The surface this nanobody covers is mostly helical, with a strand along one edge, and mixes aromatic and aliphatic side chains with charged ones. It belongs to a Flavobacterium toxin of the RelE/ParE family, part of a type II toxin-antitoxin system. Every structure and binding effect here is computed, not measured.

Target sequence: MNVIWAPQAKQDFWNNIDYLEAEWSEKVAQNFIDKVNATIKLLKNDNVLFIKTNYKSVYKIVITKHISLYYRIENTNLELLRFWNTFQDTEKFKL

Starting nanobody: EVQLVESGGGLVQPGGSLTLSCAASGFPFSKYAMAWYRQAPGKKRELVAGIRTDGRTYYMDSVKGRFTISRDNAKNSVYLQMNSLRAEDTAVYYCATGRYFIIVLGFPQPSLWGQGTLVTVSS

Predicted structure:
Amino acid sequence: MNVIWAPQAKQDFWNNIDYLEAEWSEKVAQNFIDKVNATIKLLKNDNVLFIKTNYKSVYKIVITKHISLYYRIENTNLELLRFWNTFQDTEKFKL
Amino acid sequence: EVQLVESGGGLVQPGGSLTLSCAASGFPFSKYAMAWYRQAPGKKRELVAGIRTDGRTYYMDSVKGRFTISRDNAKNSVYLQMNSLRAEDTAVYYCATGRYFIIVLGFPQPSLWGQGTLVTVSS
């Protein structure tokens, strides 16, 4: 299964790292990265139960307490769409 | 100016051993994760091993138990001990660094690369 990063997912990833580094520490930021790595490895196995969203074919999985991954599986592609921080304005959430 | 210089590559027989070295300069080495990547002819560059600032290590499955990554912050150096070498280990090996250790596929990492050192495993 191929992993594809949407441009917003790449931006979200680094914005969350910057946020965690500023508000907590480099160690907390690295822990977020470790959990992202583990989560993507898990999702590539196709046997993972996941939370459906209101958007067609888009699923959600919690990475940390405040940050969730929104993703889509299409054919053999795992598409990473957003890494959404719950402290962000929900009206700016777009897929 | 930031530099990563690899050395220690060469020709070795299957089952042999090599130690690769990477000397780093121009940045706060102890604050950065270090990694070894390799690229065989006609293939994409792949992560071989990594070491975090806290000493935690990562290895790709095909090298686990054969390769050992280590770092020496006093010498600004990272090493790759390669044992039980196989023909499929033939590649150019690159030292690489970034503020964080990231192994997520399909995302460009790391931010800085060395020039590479050739390892040829042949009988």

Numbering runs sequentially along each chain, without an antibody scheme. Each mutant is built on the template, meaning the best design so far.

Binder Arg99, in the CDR3 loop, forms salt bridges with target Glu21 and Glu26. How does changing arginine 99 to serine affect affinity?

Result: It probably lowers it. No reliable binding pose emerges, plausibly because short, neutral serine cannot pair with those acids.

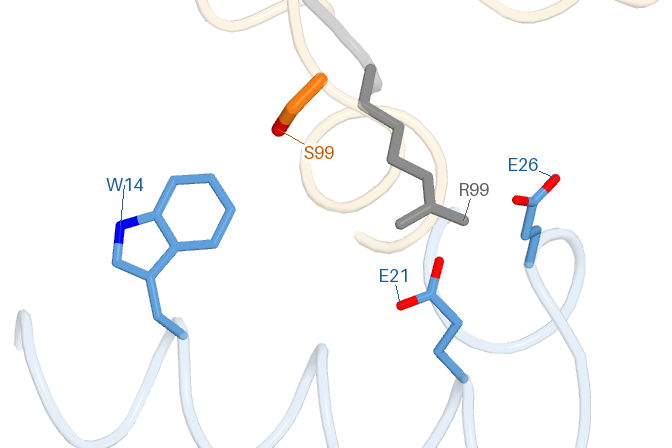
Arginine 99 to serine, overlaid on the template's pose, with the old side chain gray, the new orange, and target Trp14, Glu21 and Glu26 blue. These views use one predicted model apiece and draw its polar contacts as dashes; the text goes by what most predictions agree on, which may be fewer bonds.

In the binder, Thr53 of CDR2 has no steady contact, Val104 touches target Trp5, Asn37 and Ile40, and Leu105's backbone hydrogen-bonds to target Trp5. If only improvements make the budget, do threonine 53 to serine, valine 104 to phenylalanine and leucine 105 to aspartate together qualify?

Result: They qualify; predicted binding rises sharply, making this the template. Phe104 loses valine's backbone bond to target Asn37 but additionally reaches Phe13, Ile33 and Val36. Asp105 keeps its backbone bond, touches target Val3 and forms a salt bridge with Lys44. Fuller hydrophobic packing and charge pairing may both help, while Ser53 stays out of contact.

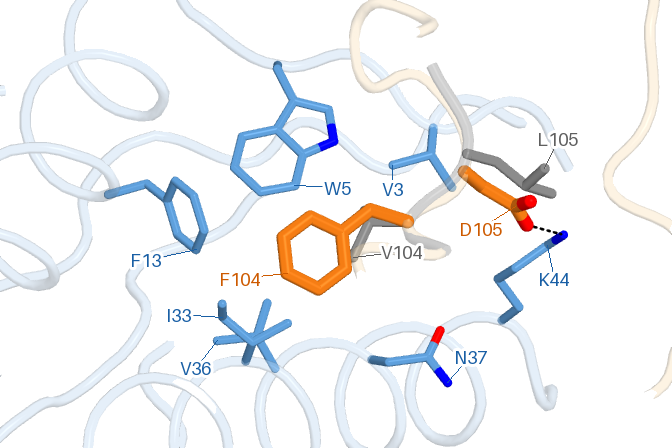
Valine 104 to phenylalanine and leucine 105 to aspartate, with target Trp5, Phe13 and Lys44.

Binder Arg99 now pairs only with target Glu26, Phe104 fills that hydrophobic patch, and Phe107 rests on target Trp5, Phe13 and Trp14. Would arginine 99 to glycine, phenylalanine 104 to tyrosine and phenylalanine 107 to glycine leave binding unaffected?

Result: No, binding is expected to drop. Gly99 loses the salt bridge, Tyr104 retains only target Asn37, and Gly107 merely grazes Trp5. Any of these losses could contribute.

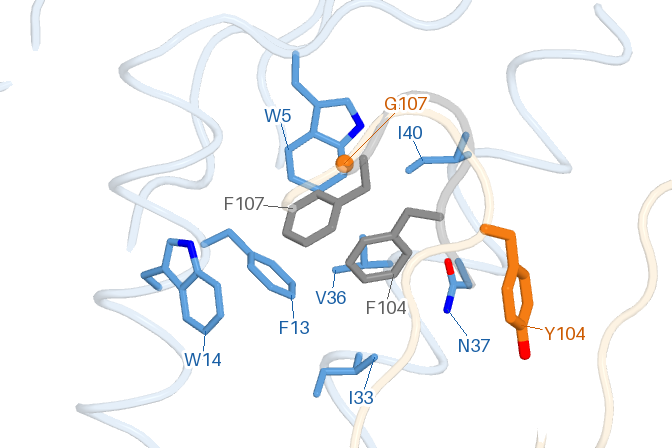
Phenylalanine 104 to tyrosine and phenylalanine 107 to glycine, with target Trp5, Phe13 and Asn37.

Could phenylalanine 107 to glutamate, replacing the ring against target Trp5, Phe13 and Trp14, weaken the interaction?

Result: Yes, it likely weakens it greatly. The model finds no dependable pose, perhaps because burying a charge among aromatic rings is costly.

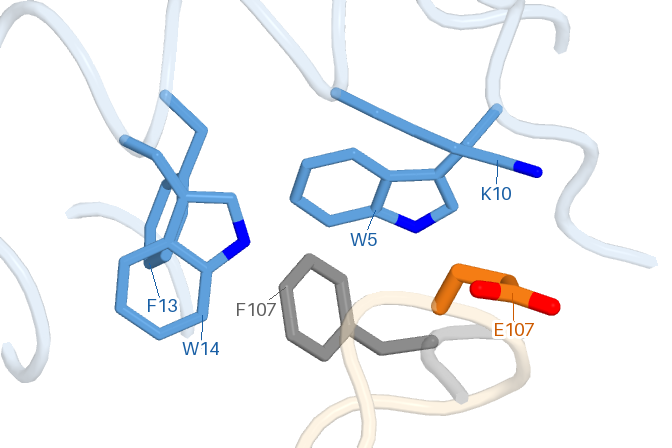
Phenylalanine 107 to glutamate, with target Trp5, Lys10, Phe13 and Trp14.

Binder Ile102 contacts target Phe13, Trp14 and Ile33, while Ile103 meets target Asn37 beside Phe104's patch. Do isoleucine 102 to phenylalanine, isoleucine 103 to asparagine and phenylalanine 104 to leucine improve recognition?

Result: No, predicted recognition worsens. Phe102 keeps the same partners, but Asn103 only brushes target Asn37, and Leu104 loses target Ile33 and Ile40. Thinner packing may be responsible.

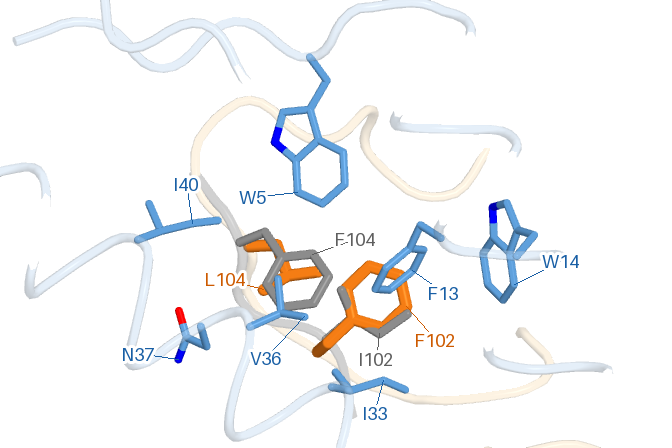
Isoleucine 102 to phenylalanine and phenylalanine 104 to leucine, with target Phe13, Ile33 and Ile40.

How does phenylalanine 107 to arginine, at the target's aromatic cluster of Trp5, Phe13 and Trp14, change affinity?

Result: It probably lowers it steeply, and the pose is uncertain. Arginine can stack on aromatic rings, but with both charges faring poorly, this site seems to prefer a nonpolar partner.

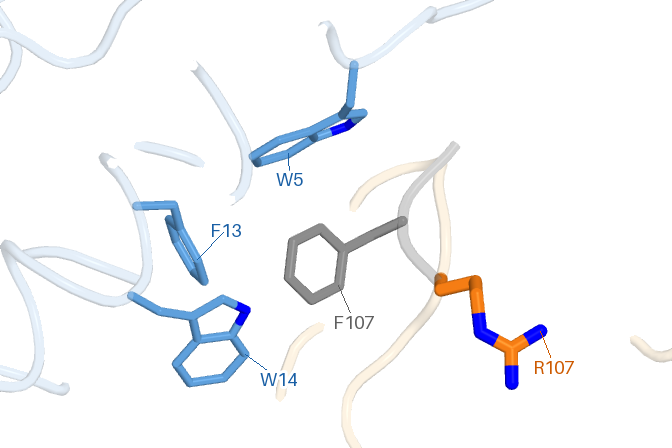
Phenylalanine 107 to arginine, with target Trp5, Phe13 and Trp14.

Next along CDR3, Pro108 makes no lasting target contact. Does proline 108 to glutamate earn a place on a budget reserved for better binders?

Result: It does; computed binding goes up, and the mutation joins the template. Glu108 hydrogen-bonds to target Trp14, and binder Arg99 regains its bridge to target Glu21. Tryptophan's ring NH can donate to a carboxylate, a likely source of the gain.

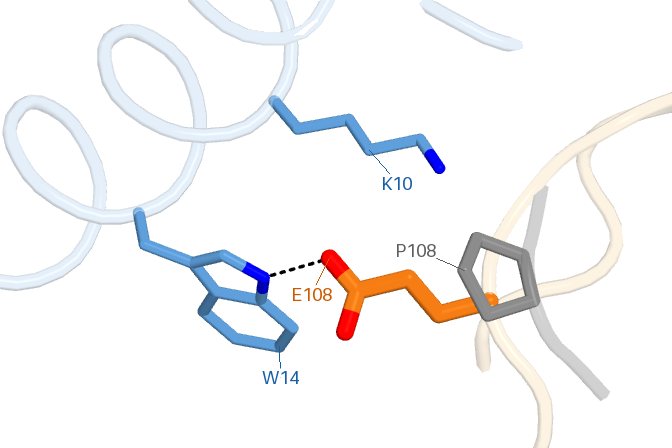
Proline 108 to glutamate, with target Lys10 and Trp14.

Is it true that phenylalanine 107 to leucine, keeping a hydrophobic residue against the target's aromatic cluster, leaves binding unaffected?

Result: No, modelled binding drops sharply. Leu107 touches target Trp5, Lys10 and Phe13 but misses Trp14, suggesting that a flat ring spans the cluster better.

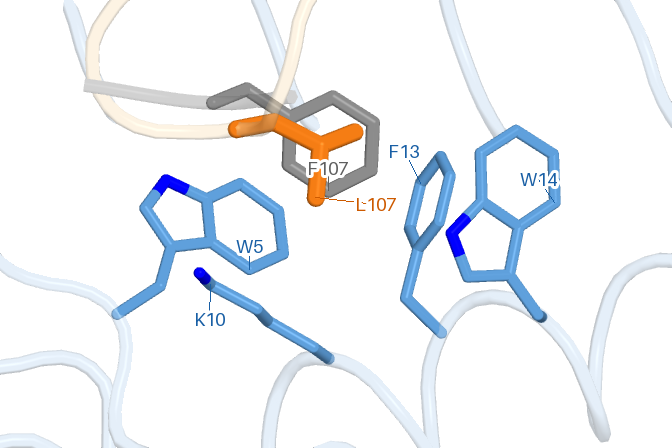
Phenylalanine 107 to leucine, with target Trp5, Lys10, Phe13 and Trp14.

Binder Ile103, Phe104 and Phe107 meet the target's Asn37, hydrophobic patch and aromatic cluster, respectively. Could isoleucine 103 to valine, phenylalanine 104 to leucine and phenylalanine 107 to leucine weaken the interaction?

Result: Unlikely; it should stay similar, and the template stands. Both leucines reach less of the target, and Val103 hardly meets Asn37. The contacts do not explain why this combination escapes the penalty of Leu107 alone.

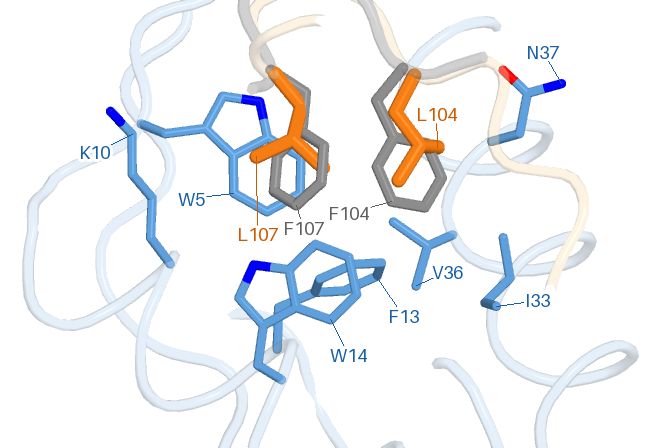
Phenylalanines 104 and 107 to leucine, with target Trp5, Phe13, Trp14 and Ile33.

Binder Tyr100 lies against target Ile17, Glu26, Ala29, Gln30 and Ile33 and hydrogen-bonds to Glu21. Binder Ile102 adjoins the aromatic cluster, and Asp105 pairs with target Lys44. Do tyrosine 100 to histidine, isoleucine 102 to leucine and aspartate 105 to tyrosine confer better recognition?

Result: No, predicted recognition is far worse, with no convincing pose. Disrupted packing and the missing negative charge are both plausible causes.

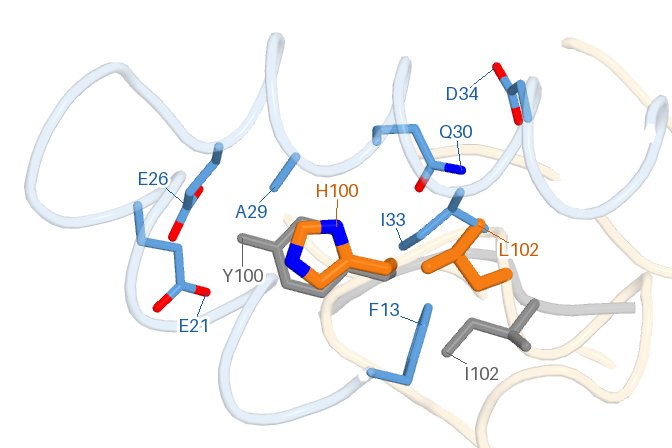
Tyrosine 100 to histidine and isoleucine 102 to leucine, overlaid on the template's pose, with target Phe13, Glu21 and Ile33.

The binder's Phe101 bonds through its backbone to target Gln30, while Asp105 holds target Lys44 and Phe107 covers the aromatic cluster. What do phenylalanine 101 to leucine, aspartate 105 to glycine and phenylalanine 107 to leucine do to affinity?

Result: They probably lower it. Leu107 reaches the whole cluster here, and Gly105 keeps the backbone bond to target Trp5. The bonds to target Gln30 and Lys44 disappear, however, which may contribute.

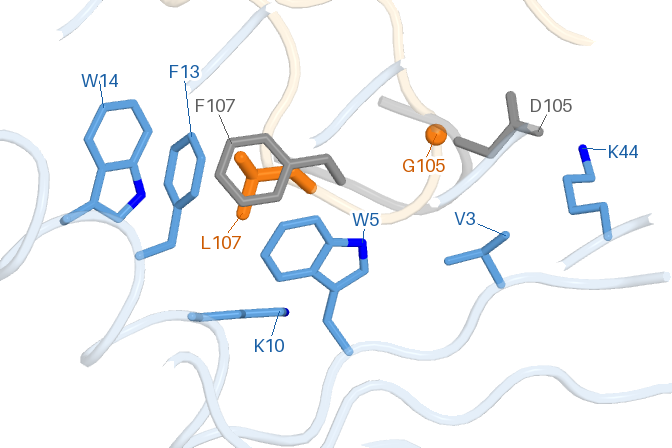
Aspartate 105 to glycine and phenylalanine 107 to leucine, with target Trp5, Trp14 and Lys44.

Binder Asp105 engages target Val3, Trp5 and Lys44, while Phe107 and Glu108 share target Trp14. Are aspartate 105 to glycine, phenylalanine 107 to proline and glutamate 108 to isoleucine worth funding as an improvement?

Result: They aren't; computed binding plunges and no pose is trustworthy. Removing a ring and two polar partners, while changing backbone flexibility, probably unseats the loop.

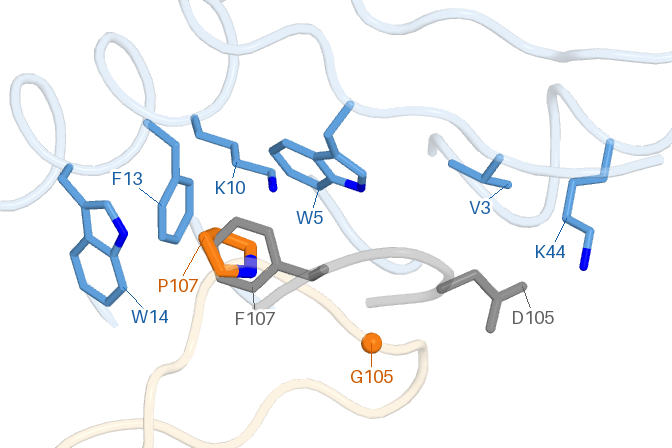
Aspartate 105 to glycine and phenylalanine 107 to proline, overlaid on the template's pose, with target Trp5, Trp14 and Lys44.

Binder Gly106 just skims target Val3 and Trp5. Would glycine 106 to phenylalanine leave binding as it is?

Result: No, binding is predicted to fall a long way. Phe106 contacts target Trp5 and Phe13, but Asp105 loses target Val3 and its backbone bond to Trp5, and Phe104 loses target Ile33. The added bulk appears to displace its neighbours.

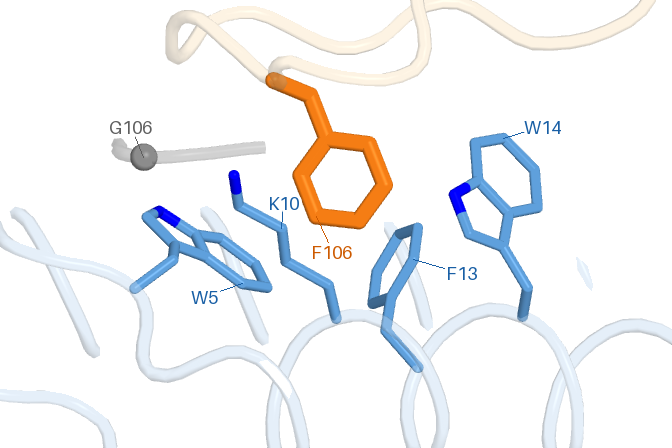
Glycine 106 to phenylalanine, with the template overlaid on the new pose beside target Trp5 and Phe13.

Binder Phe101, Asp105 and Glu108 hydrogen-bond to target Gln30, Trp5 and Trp14, respectively. Could phenylalanine 101 to asparagine, aspartate 105 to tryptophan and glutamate 108 to serine weaken the interaction?

Result: Yes, probably severely. No clear pose emerges, so the cause is uncertain, though tryptophan cannot replace aspartate's salt bridge to target Lys44.

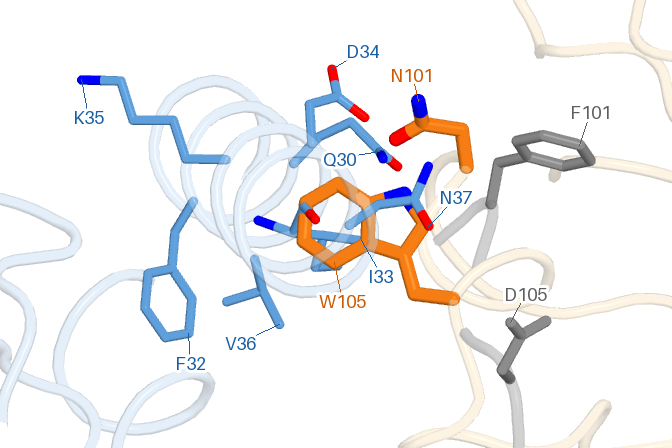
Phenylalanine 101 to asparagine and aspartate 105 to tryptophan, overlaid on the template's pose, with target Gln30, Ile33 and Asn37.

In CDR2, Arg52 forms a salt bridge with target Asp34, while CDR3's Gln109 and Pro110 lack steady contacts. Do arginine 52 to tyrosine, glutamine 109 to tyrosine and proline 110 to phenylalanine improve recognition?

Result: Yes, modelled recognition improves, and all three enter the template. Tyr52 lies against target Gln30 and hydrogen-bonds to Asp34, which now pairs with binder Arg56. Tyr109 leans on target Trp14, Phe110 stays unengaged, and Ile103 leaves target Asn37. Broader coverage may explain the gain, though no single mutation can claim it.

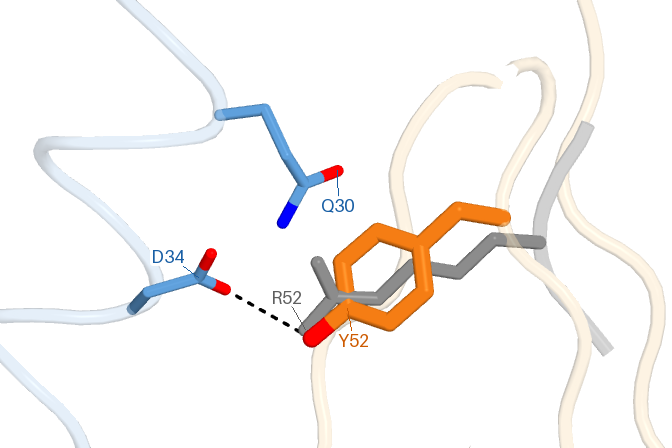
Arginine 52 to tyrosine, with target Gln30 and Asp34.

Binder Tyr52 now holds target Gln30 and Asp34, while Phe104 and Phe107 share target Trp5 and Phe13. How do tyrosine 52 to arginine, phenylalanine 104 to leucine and phenylalanine 107 to leucine change affinity?

Result: They probably reduce it. Arg52 takes target Asp34 back from binder Arg56, and the leucines miss target Ile33, Ile40 and Trp14, suggesting looser packing.

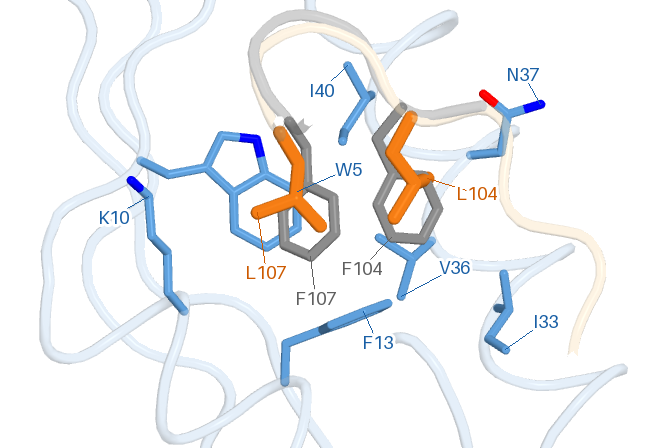
Phenylalanines 104 and 107 to leucine, with target Trp5, Phe13, Ile33 and Ile40.

Binder Tyr100 and Phe101 hydrogen-bond to target Glu21 and Gln30, and Gly106 skirts the target's strand. With money only for gains, do tyrosine 100 to leucine, phenylalanine 101 to valine and glycine 106 to methionine qualify?

Result: They don't; expected binding falls steeply, without a credible pose. Losing tyrosine's broad contact could matter, as could crowding at binder position 106.

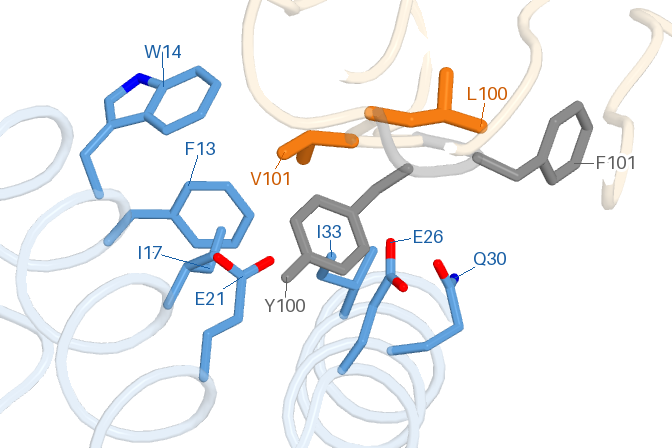
Tyrosine 100 to leucine and phenylalanine 101 to valine, with target Ile17, Glu21 and Gln30.

Pro28 in the binder's CDR1 has no stable contact, whereas Tyr52 meets target Asp34 and Phe107 the aromatic cluster. Is binding indifferent to proline 28 to threonine, tyrosine 52 to arginine and phenylalanine 107 to leucine?

Result: No, it is predicted to drop greatly. Thr28 remains uninvolved, Arg52 pairs with target Asp34, and Leu107 loses target Trp14, a likely contributor.

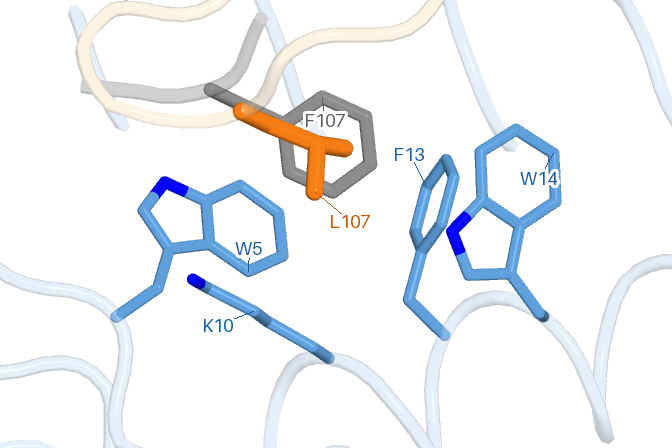
Phenylalanine 107 to leucine, with target Trp5, Lys10, Phe13 and Trp14.

Binder Lys31, also in CDR1, has no regular partner either. Could lysine 31 to arginine weaken the interaction when joined by tyrosine 52 to arginine at target Asp34 and phenylalanine 107 to leucine at the aromatic cluster?

Result: Yes, it likely weakens it a great deal. Arg31 gains no contact, Arg52 replaces binder Arg56 at target Asp34, and Leu107 again misses target Trp14. The latter changes seem the likelier causes.

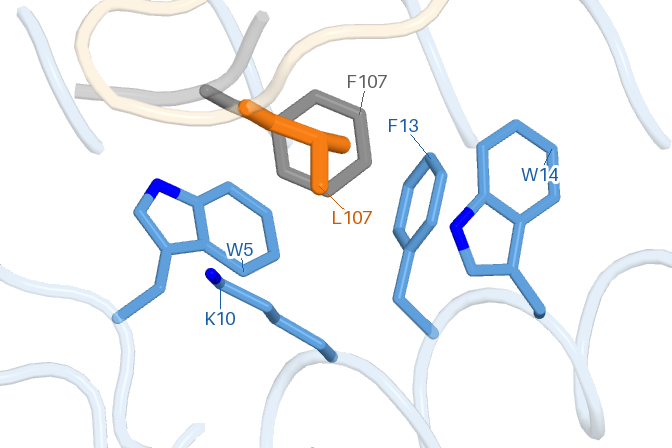
Phenylalanine 107 to leucine, beside target Trp5, Lys10, Phe13 and Trp14.

The best design overall combines threonine 53 to serine, valine 104 to phenylalanine, leucine 105 to aspartate, proline 108 to glutamate, arginine 52 to tyrosine, glutamine 109 to tyrosine and proline 110 to phenylalanine. Its predicted binding is far better than the starting nanobody's, with moderate confidence in the interface.

Final sequence: EVQLVESGGGLVQPGGSLTLSCAASGFPFSKYAMAWYRQAPGKKRELVAGIYSDGRTYYMDSVKGRFTISRDNAKNSVYLQMNSLRAEDTAVYYCATGRYFIIFDGFEYFSLWGQGTLVTVSS

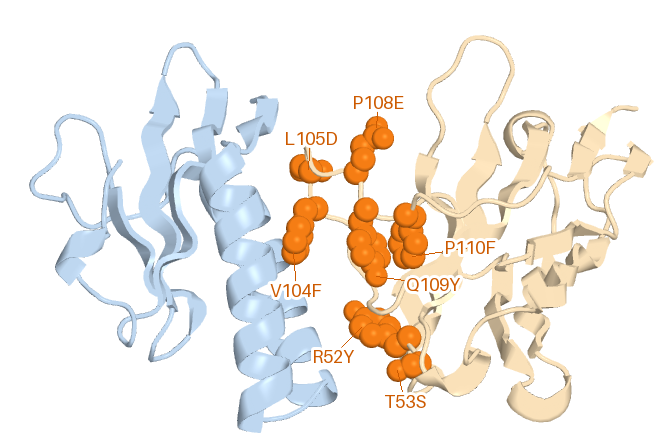
The final complex, with the target pale blue, the binder pale orange and mutated side chains as orange spheres.

The predictions favor a CDR3 that lays Tyr100, Ile102, Phe104 and Phe107 across the target's hydrophobic surface. The case for a ring is strongest at 107, although one combination tolerates leucine. Around this core they favor complementary polar groups: Arg99 for target Glu26, Asp105 for target Lys44, Tyr52 and Arg56 for target Asp34, and Glu108, alongside Tyr109's ring, for target Trp14. Many of these preferences rest on grouped mutations or contacts alone. The clearest things to avoid in the binder are a charge at 107, bulk in place of Gly106, and trading Arg99 for a small neutral residue.